Q: What is the target, and where is its binding site?

A: It is a YbaK/aminoacyl-tRNA synthetase-associated domain-containing protein from Weissella, or possibly one domain of it. The site spans helices, strands and a loop rich in lysine and histidine.

Q: The target sequence is: MSLVAGTVVFTRGDQSFFLVTEQAPRARFYTVKMHKHKNETALGSLLTGFKSDLGLSIENLRLSELAVWHDASLQVGPISLFTFTPVNIEAIDFERLHAVGLAFMNARDVRELLKSVDMTAVAGFDEGKH

The starting antibody Fv is: VH: QVELVQSGAEVKKPGESLKISCKGSGYTSRFAAFGWVRQAPGKGLEWMGIIYLVDGDIRYSPSFQGQVTISADKSISTAYLQWSSLKASDTAMYYCATKDLGDYVLDYWGQGTLVTVSS VL: DIALTQPASVSGSPGQSITISCTGTSSINIEDLSVSWYQQHPGKAPKLMIYYDDERPSGVSNRFSGSKSGNTASLTISGLQAEDEADYYCSSFDDSSKKAVFGGGTKLTVL

Predicted structure:
């Protein structure tokens, strides 16, 4: 079984907010089981779920980063994590997201989740800055 | 530990109204959508429709469009199936089923509600 | 509304392998859709046996396997046992179109 995850990040002031589940015992990223259709990709599967499960407008989302998420609680291999930023924050329907158990949480409140993300692509871009 | 609990069996006469329910319990954030499936006595499974909890979007099978009403109360994780005027041909077992977020399949099924409509 | 074609019945002896077919009709082509298989014993709710064409849920025996080629999906049961006697339904659920269909069902008899 192949999994793909997604999150949405925005900044307000000096604080960053991440779309996560409010599911006990820990917050997690939204995760989709990949379709095995000949015309389905990891990103395509994720965007379909964003639309049908979460009610997110995909034209309001800009793909920002691709990362690797290591979710030890599921005992699965590394999960591709697609990170998006909204084009218009005010177009996000927070009430809809709450209805299905998702919320934007301050990065400070999800530190352990964020530590489980390996930003390999971002790290590669930063290698020359030492 | 997901469980779907459907309302009890019903015995009705033609022309009467009916509303049956399907309540999800366990960790409630797992219910992305509720689907309804009919099974007439000795017959196969028939898709009736689905309701998505995020926005209340409802999709009916063409055979059931205008014949039943699907609704939900997301505050108690409950879906409903409703008839304004029952027919004898509505005699069937009615199953609810749910899909989790990120799944493309009906994973969990209720035990069914038997509806009997007789003159 | 039956959009998928299954044989009405199949039979086999204990220990044998059997295959149940599921073919799209003129109204639906399943080549590009995910196919699921459900087992139903008399008086019981359907149980998911296979999804995404060939994946098994946790707790389903590896005697059950699924495959799909073109517009035809197949459920194979190896090492047939008496408890496998049930009705089997294929189904396709497309989340993007929010549509689901069932096959007509196949009664499996274990002789």
């Amino acid at each position: 079984m192949s999994l793909v995850a997604g999150t949405v990040v925005f900044t307000r002031g000096d604080q960053s907010f991440f779309l996560v589940t409010e599911q006990a015992p820990r917050a997690r990223f939204y995760t989709v089981k990949m379709h095995k259709h000949k015309n389905e990709t990891a990103l395509g599967s994720l965007l379909t779920g964003f639309k049908s499960d979460l009610g997110l407008s995909i034209e309001n989302l800009r793909l920002s980063e691709l990362a690797v998420w290591h979710d030890a609680s599921l005992q699965v291999g590394p999960i591709s994590l697609f990170t998006f930023t909204p084009v218009n924050i005010e177009a996000i329907d927070f009430e809809r997201l709450h209805a299905v158990g998702l919320a934007f949480m301050n990065a400070r409140d999800v530190r352990e989740l964020l530590k489980s993300v390996d930003m390999t692509a971002v790290a590669g871009f930063d290698e020359g800055k030492h | 530990q997901v469980e779907l609990v459907q309302s009890g069996a019903e015995v009705k006469k033609p022309g009467e109204s009916l509303k049956i329910s399907c309540k999800g319990s366990g960790y409630t954030s797992r219910f992305a959508a509720f689907g309804w499936v009919r099974q007439a006595p000795g017959k196969g499974l028939e898709w009736m429709g689905i309701i998505y909890l995020v926005d209340g979007d409802i999709r009916y099978s063409p055979s059931f469009q205008g014949q039943v009403t699907i609704s939900a109360d997301k505050s108690i994780s409950t879906a409903y199936l409703q008839w304004s005027s029952l027919k004898a041909s509505d005699t069937a077992m009615y199953y609810c089923a749910t899909k989790d977020l990120g799944d493309y399949v009906l994973d969990y099924w209720g035990q069914g509600t038997l509806v009997t409509v007789s003159s | 509304d039956i959009a998928l074609t299954q044989p009405a019945s199949v039979s086999g002896s204990p220990g044998q392998s059997i295959t149940i077919s599921c073919t799209g009709t003129s109204s639906i082509n399943i080549e590009d859709l995910s196919v699921s298989w459900y087992q139903q014993h008399p008086g019981k709710a359907p149980k998911l046996m296979i999804y995404y064409d060939d994946e098994r849920p946790s707790g389903v025996s590896n005697r059950f396997s699924g495959s799909k080629s073109g517009n035809t999906a197949s459920l194979t049961i190896s090492g047939l046992q008496a408890e496998d006697e049930a009705d089997y339904y294929c189904s396709s659920f497309d989340d993007s179109s929010k549509k689901a269909v069932f096959g007509g069902g196949t009664k499996l008899t274990v002789l």

How do they meet?

A: Numbering sequentially along each chain, target Asp53 forms a salt bridge with heavy-chain Lys99, and target Lys33 forms one with heavy-chain Asp103. Light-chain Asp54 and Glu55 pair with target Lys36. All structures here are predicted, and every effect on binding is judged from the modelled interface, not measured.

Q: Is the variant with heavy-chain Tyr52 to Ala predicted to bind more strongly?

A: No, it is predicted to bind far more weakly than the start. This CDR-H2 tyrosine only grazes target Ser52 and Asp53, yet alanine leaves no reliable binding arrangement. The ring may support the loop's shape.

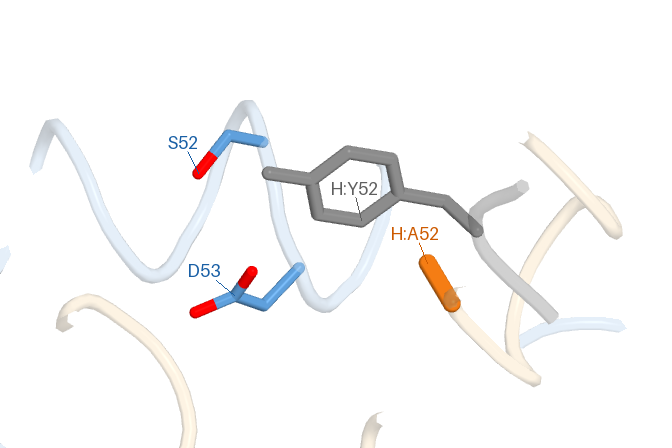
Heavy-chain Tyr52 to Ala, with the old side chain gray, the new one orange, and target Ser52 and Asp53 blue. Dashes in these pictures mark polar contacts in a single prediction; the text follows the consensus of the predictions, so the two can differ.

Q: True or false: light-chain Leu33 to Arg binds less tightly than the start.

A: True, predicted binding is much weaker. The CDR-L1 leucine has no consistent target contact and the variant cannot be placed reliably, so contacts do not explain the loss.

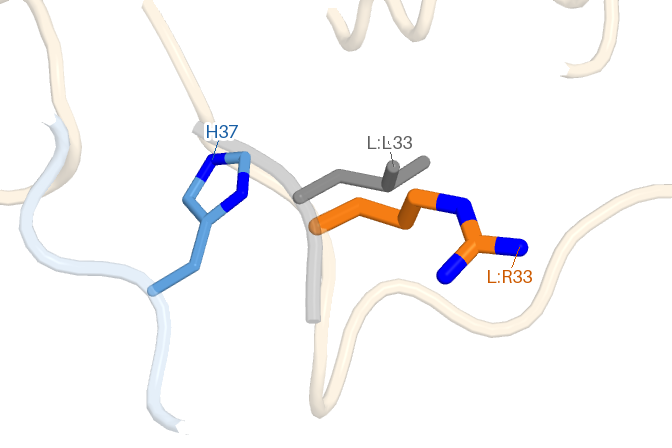
Light-chain Leu33 to Arg, overlaid on the earlier pose, with target His37.

Q: I only have budget for improvements. Does combining heavy-chain Ser29 to Asn, heavy-chain Asp55 to Trp and light-chain Asp95 to Gln qualify?

A: It doesn't; predicted binding falls sharply. Heavy-chain Ser29 brushes target Gln23, Val100 and Gly101, and heavy-chain Asp55 brushes target Arg96. Light-chain Asp95 hydrogen-bonds to target Ser52, near the like-charged Asp53. The variant's position is uncertain, and no single mutation can be blamed.

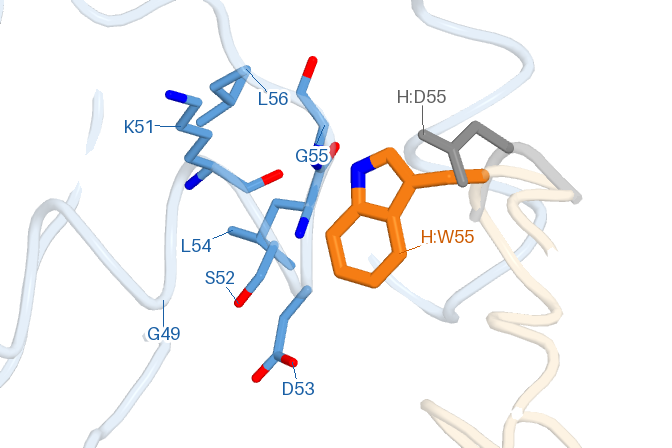
Heavy-chain Asp55 to Trp, overlaid on the earlier pose, with target residues including Lys51, Ser52 and Asp53.

Q: Is light-chain Tyr52 to Ser predicted to strengthen binding?

A: No, it is predicted to weaken it. This CDR-L2 tyrosine rests against target Met1 and Lys33, and the serine variant has no dependable fit. A small hydroxyl side chain probably cannot replace the ring's broad surface.

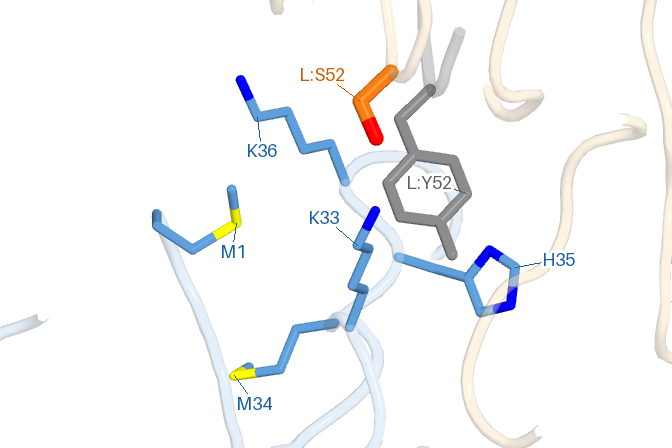
Light-chain Tyr52 to Ser, with target Met1 and Lys33 through Lys36.

Q: True or false: heavy-chain Tyr52 to His binds less tightly than the start.

A: True, and by a wide predicted margin. Tyrosine's light touch on target Ser52 and Asp53 gives way to an uncertain complex. A smaller, more polar ring apparently cannot stand in for it.

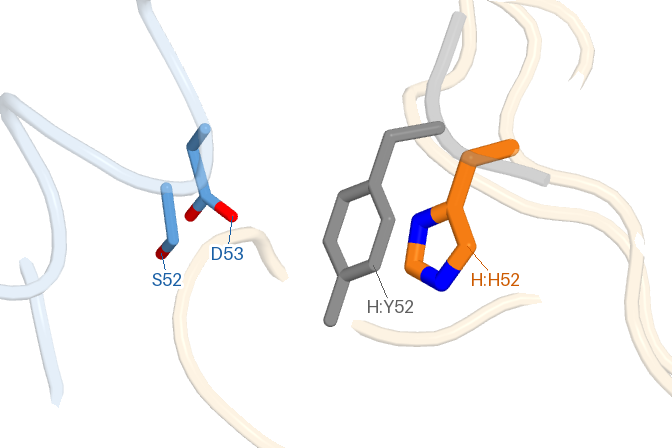
Heavy-chain Tyr52 to His, with target Ser52 and Asp53.

Q: Does heavy-chain Ala32 to Ser earn a place in my budget?

A: It doesn't; computed binding goes down. The CDR-H1 alanine just reaches target Asp53, and the serine variant has no trustworthy placement. The added hydroxyl may be awkward to bury there.

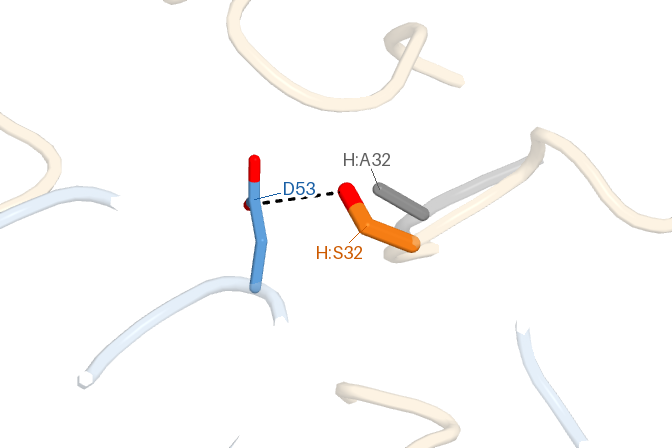
Heavy-chain Ala32 to Ser, with target Asp53.

Q: Is heavy-chain Phe31 to Ile predicted to bind more strongly?

A: Yes, predicted binding improves, making this the best design so far. The CDR-H1 phenylalanine has no lasting target contact, whereas isoleucine brushes target Val100.

More changes in CDR-L3. Light-chain Asp95 swaps its hydrogen bond from target Ser52 to His35, meets target Thr48, and no longer sits near the negative charge of target Asp53. Light-chain Lys98 now lies against target Ser52. The smaller, branched residue may let the whole antibody settle differently. Ile31 is carried forward.

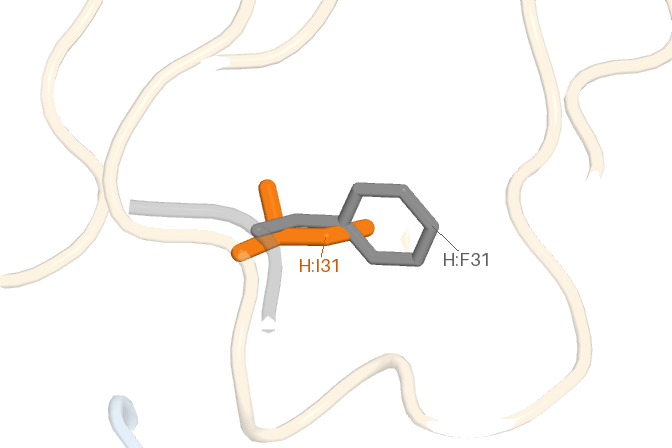
Heavy-chain Phe31 to Ile, with no target residue close enough to draw.

Q: True or false: light-chain Glu55 to Phe binds less tightly than the best design so far.

A: True, modelled binding is far weaker, with no settled arrangement. The glutamate forms a salt bridge with target Lys36, touches target Met1 and hydrogen-bonds to its backbone. Phenylalanine offers neither charge nor a side-chain hydrogen bond, which probably explains the loss.

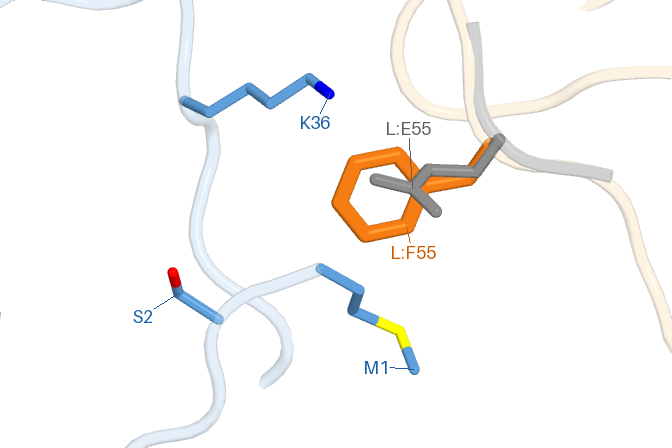
Light-chain Glu55 to Phe, overlaid on the earlier pose, with target Met1, Ser2 and Lys36.

Q: Does heavy-chain Leu101 to Phe qualify as an improvement?

A: It doesn't; predicted binding drops steeply. This CDR-H3 leucine sits against target Asp53 and Val100, while the variant cannot be positioned with confidence. A rigid ring may be too bulky for that space.

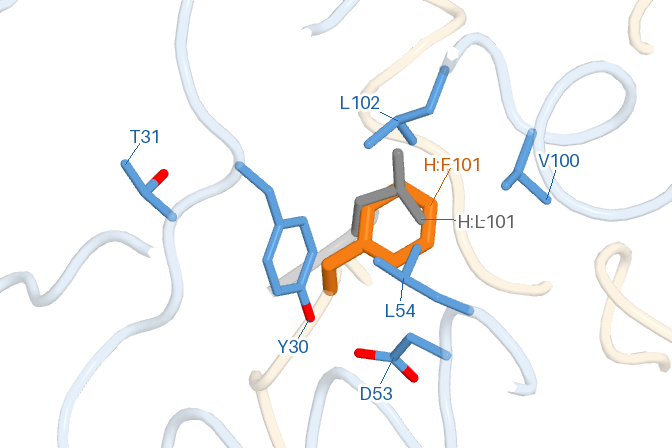
Heavy-chain Leu101 to Phe, with target residues including Tyr30, Asp53 and Val100.

Q: Is heavy-chain Gly102 to Lys expected to bind more strongly?

A: No, it is expected to bind far more weakly. The glycine backbone hydrogen-bonds to target Asp53 and to the backbone of target Lys33. Such a close approach probably leaves no room for a long side chain, and no credible complex emerges with lysine.

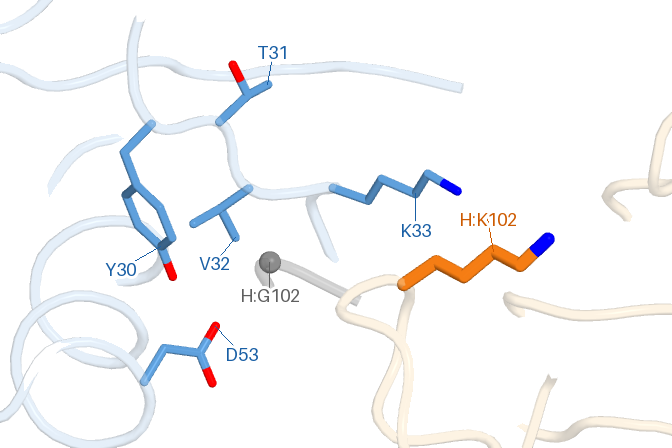
Heavy-chain Gly102 to Lys, overlaid on the earlier pose, with target Tyr30 through Lys33 and Asp53.

Q: True or false: light-chain Asp53 to Asn loosens binding relative to the best design so far.

A: True, predicted binding is weaker. The CDR-L2 aspartate skims target His37, and asparagine keeps no regular contact. Since the two are similar in size, the negative charge may help beside this lysine-rich target loop.

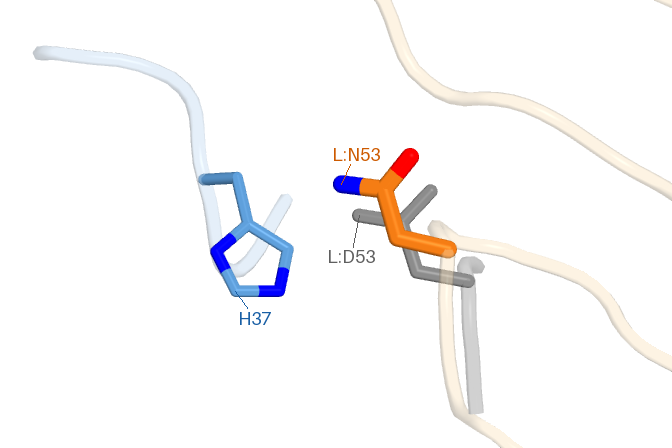
Light-chain Asp53 to Asn, with target His37.

Q: Is heavy-chain Ile31 to Leu worth some of my budget?

A: It isn't; computed binding goes down a long way. Isoleucine only grazes target Val100, which hardly explains why the leucine variant lacks a reliable fit. They are isomers, so branching next to the backbone may matter for the loop's shape.

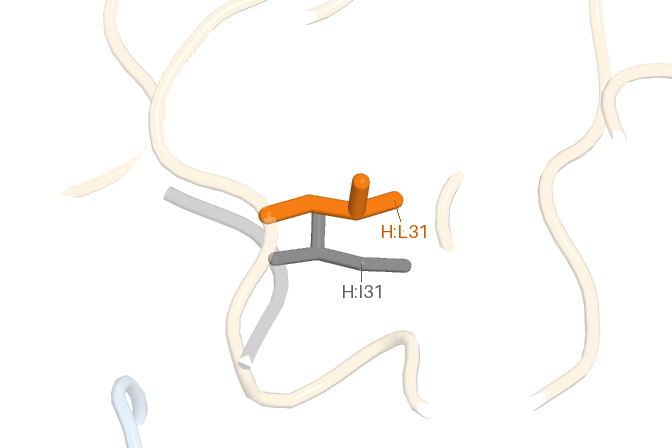
Heavy-chain Ile31 to Leu, with no target residue close enough to draw.

Q: Is the variant combining heavy-chain Leu101 to Gln, Asp103 to Trp and Asp107 to Arg predicted to bind more strongly?

A: Yes, it is predicted to bind far more strongly, and all three CDR-H3 mutations join Ile31 in the best design so far. Like leucine, Gln101 rests on target Asp53, but it hydrogen-bonds to the backbone of target Val100, a residue leucine simply leaned on. Trp103 gives up aspartate's salt bridge to target Lys33, still lies against that lysine, and also reaches target Leu3 and Thr31. Position 107 has no consistent target contact before or after.

Elsewhere, heavy-chain Ala32 closes onto target Asp53, light-chain Glu55 gains a salt bridge with target Lys33, and light-chain Asp95 leaves target Thr48. The light chain may be taking over the charge pairing while tryptophan adds surface, but no mutation can be credited alone.

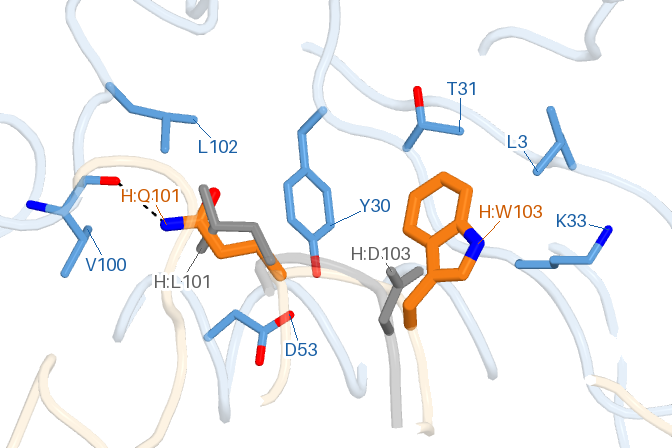
Heavy-chain Leu101 to Gln and Asp103 to Trp, with target residues including Leu3, Thr31, Lys33, Asp53 and Val100.

Q: True or false: heavy-chain Tyr52 to Asn binds less tightly than the best design so far.

A: True, predicted binding is much weaker. The tyrosine now sits against target Ser52, and asparagine leaves the complex uncertain. Together with alanine and histidine, this suggests the position needs a large aromatic side chain.

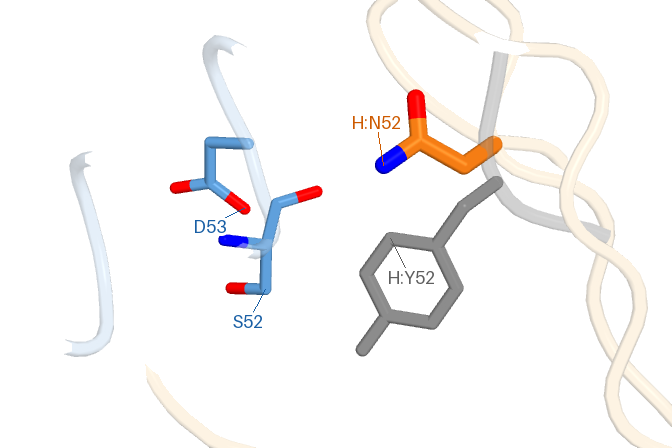
Heavy-chain Tyr52 to Asn, overlaid on the earlier pose, with target Ser52 and Asp53.

Q: Does heavy-chain Val54 to Ala qualify for my budget?

A: It qualifies; predicted binding goes up, and this becomes the best design so far. In CDR-H2, valine contacts target Asp53, Leu54, Gly55, Arg96 and Val100. Alanine keeps Leu54, Arg96 and Val100, along with the hydrogen bond from its own backbone to Arg96. No contact is gained, so the smaller side chain may relieve crowding.

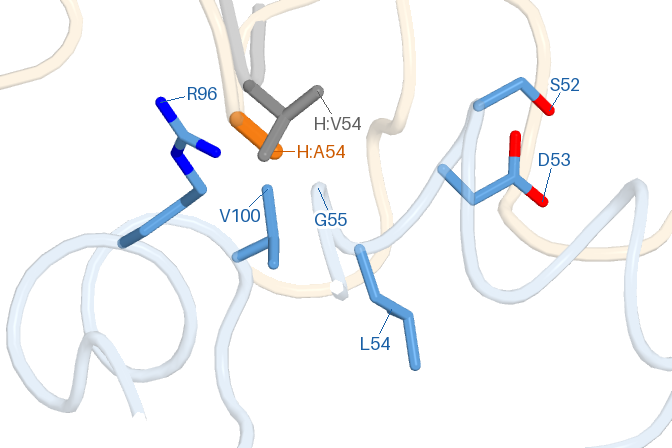
Heavy-chain Val54 to Ala, with target Ser52 through Gly55, Arg96 and Val100.

Q: Is heavy-chain Asp55 to Glu predicted to strengthen binding?

A: No, it is predicted to weaken it greatly. The aspartate lightly touches target Lys51 and Arg96. Glutamate keeps the charge yet yields no dependable placement, so side-chain length or loop geometry may be what matters.

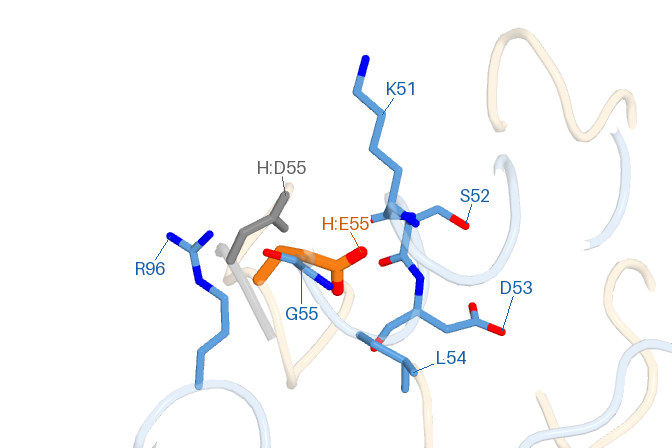
Heavy-chain Asp55 to Glu, overlaid on the earlier pose, with target Lys51 through Gly55 and Arg96.

Q: True or false: combining heavy-chain Ala32 to Thr, heavy-chain Ala54 to Val and light-chain Ser34 to Tyr loosens binding.

A: True, modelled binding falls far below the best design so far, with no clear arrangement. Heavy-chain Ala32 sits against target Asp53, heavy-chain Ala54 meets target Leu54, Arg96 and Val100, and light-chain Ser34 hydrogen-bonds to target His35 through both backbone and side chain. Each replacement adds bulk, so crowding is plausible. Valine is already predicted to be worse than alanine at 54, but the other mutations' shares cannot be separated.

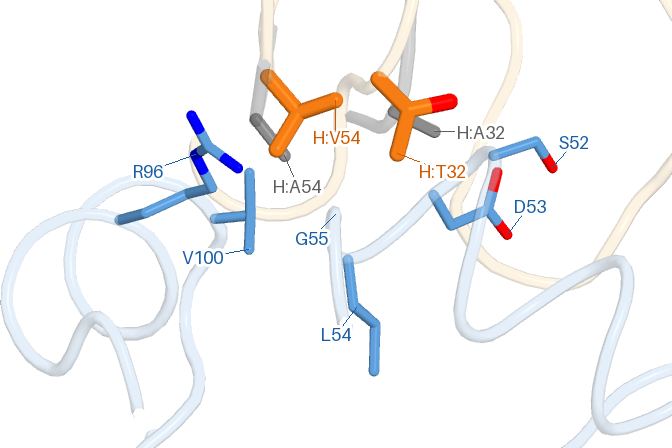
Heavy-chain Ala54 to Val and Ala32 to Thr, with target Ser52 through Gly55, Arg96 and Val100.

Q: Which design is best overall?

A: The one carrying heavy-chain Phe31 to Ile, Val54 to Ala, Leu101 to Gln, Asp103 to Trp and Asp107 to Arg, with the light chain unchanged. Its interface is confidently modelled, and it is predicted to bind far better than the start.

Its sequence is: VH: QVELVQSGAEVKKPGESLKISCKGSGYTSRIAAFGWVRQAPGKGLEWMGIIYLADGDIRYSPSFQGQVTISADKSISTAYLQWSSLKASDTAMYYCATKDQGWYVLRYWGQGTLVTVSS VL: DIALTQPASVSGSPGQSITISCTGTSSINIEDLSVSWYQQHPGKAPKLMIYYDDERPSGVSNRFSGSKSGNTASLTISGLQAEDEADYYCSSFDDSSKKAVFGGGTKLTVL

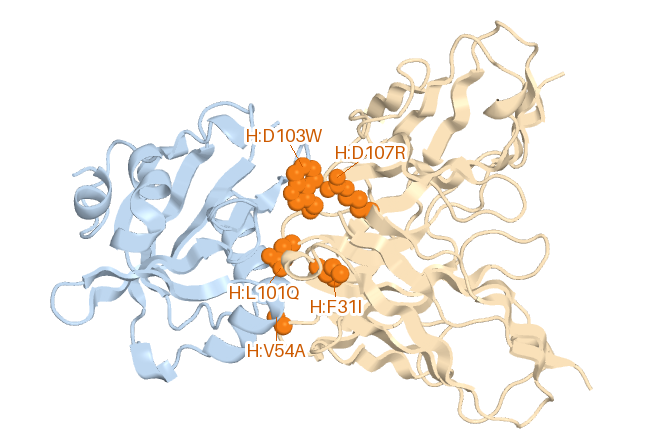
The whole final complex, with the target pale blue, the binder pale orange, and side chains that differ from the start as orange spheres.

Q: What does this target want from a binder?

A: The predictions favor a CDR-H3 fitted closely to target Asp53 and Lys33. On the heavy chain, that means positive Lys99 opposite Asp53, Gly102 for backbone hydrogen bonds, and aromatic Tyr104 against target Val32 and His35. Polar Gln101 and broad Trp103 are favored as a set with Arg107. Around them, the heavy chain does best with branched Ile31, small Ala32 and Ala54, aromatic Tyr52 and short, acidic Asp55.

On the light chain, the predictions favor the Tyr52 ring against target Lys33 and Met34, followed by an acidic stretch from Asp53 to Glu55. In the final model, light-chain Asp54 pairs with target Lys36 and Glu55 with target Lys33, while Ser34 and Asp95 hydrogen-bond to target His35.

They argue against extra bulk at heavy-chain 32, 54 and 102, phenylalanine at heavy-chain 101, arginine at light-chain 33, shrinking either chain's Tyr52, and neutralizing light-chain Asp53 or Glu55. They also favor caution with conservative swaps at lightly contacting positions such as heavy-chain 31 and 55, where a small change in shape carries a large predicted cost.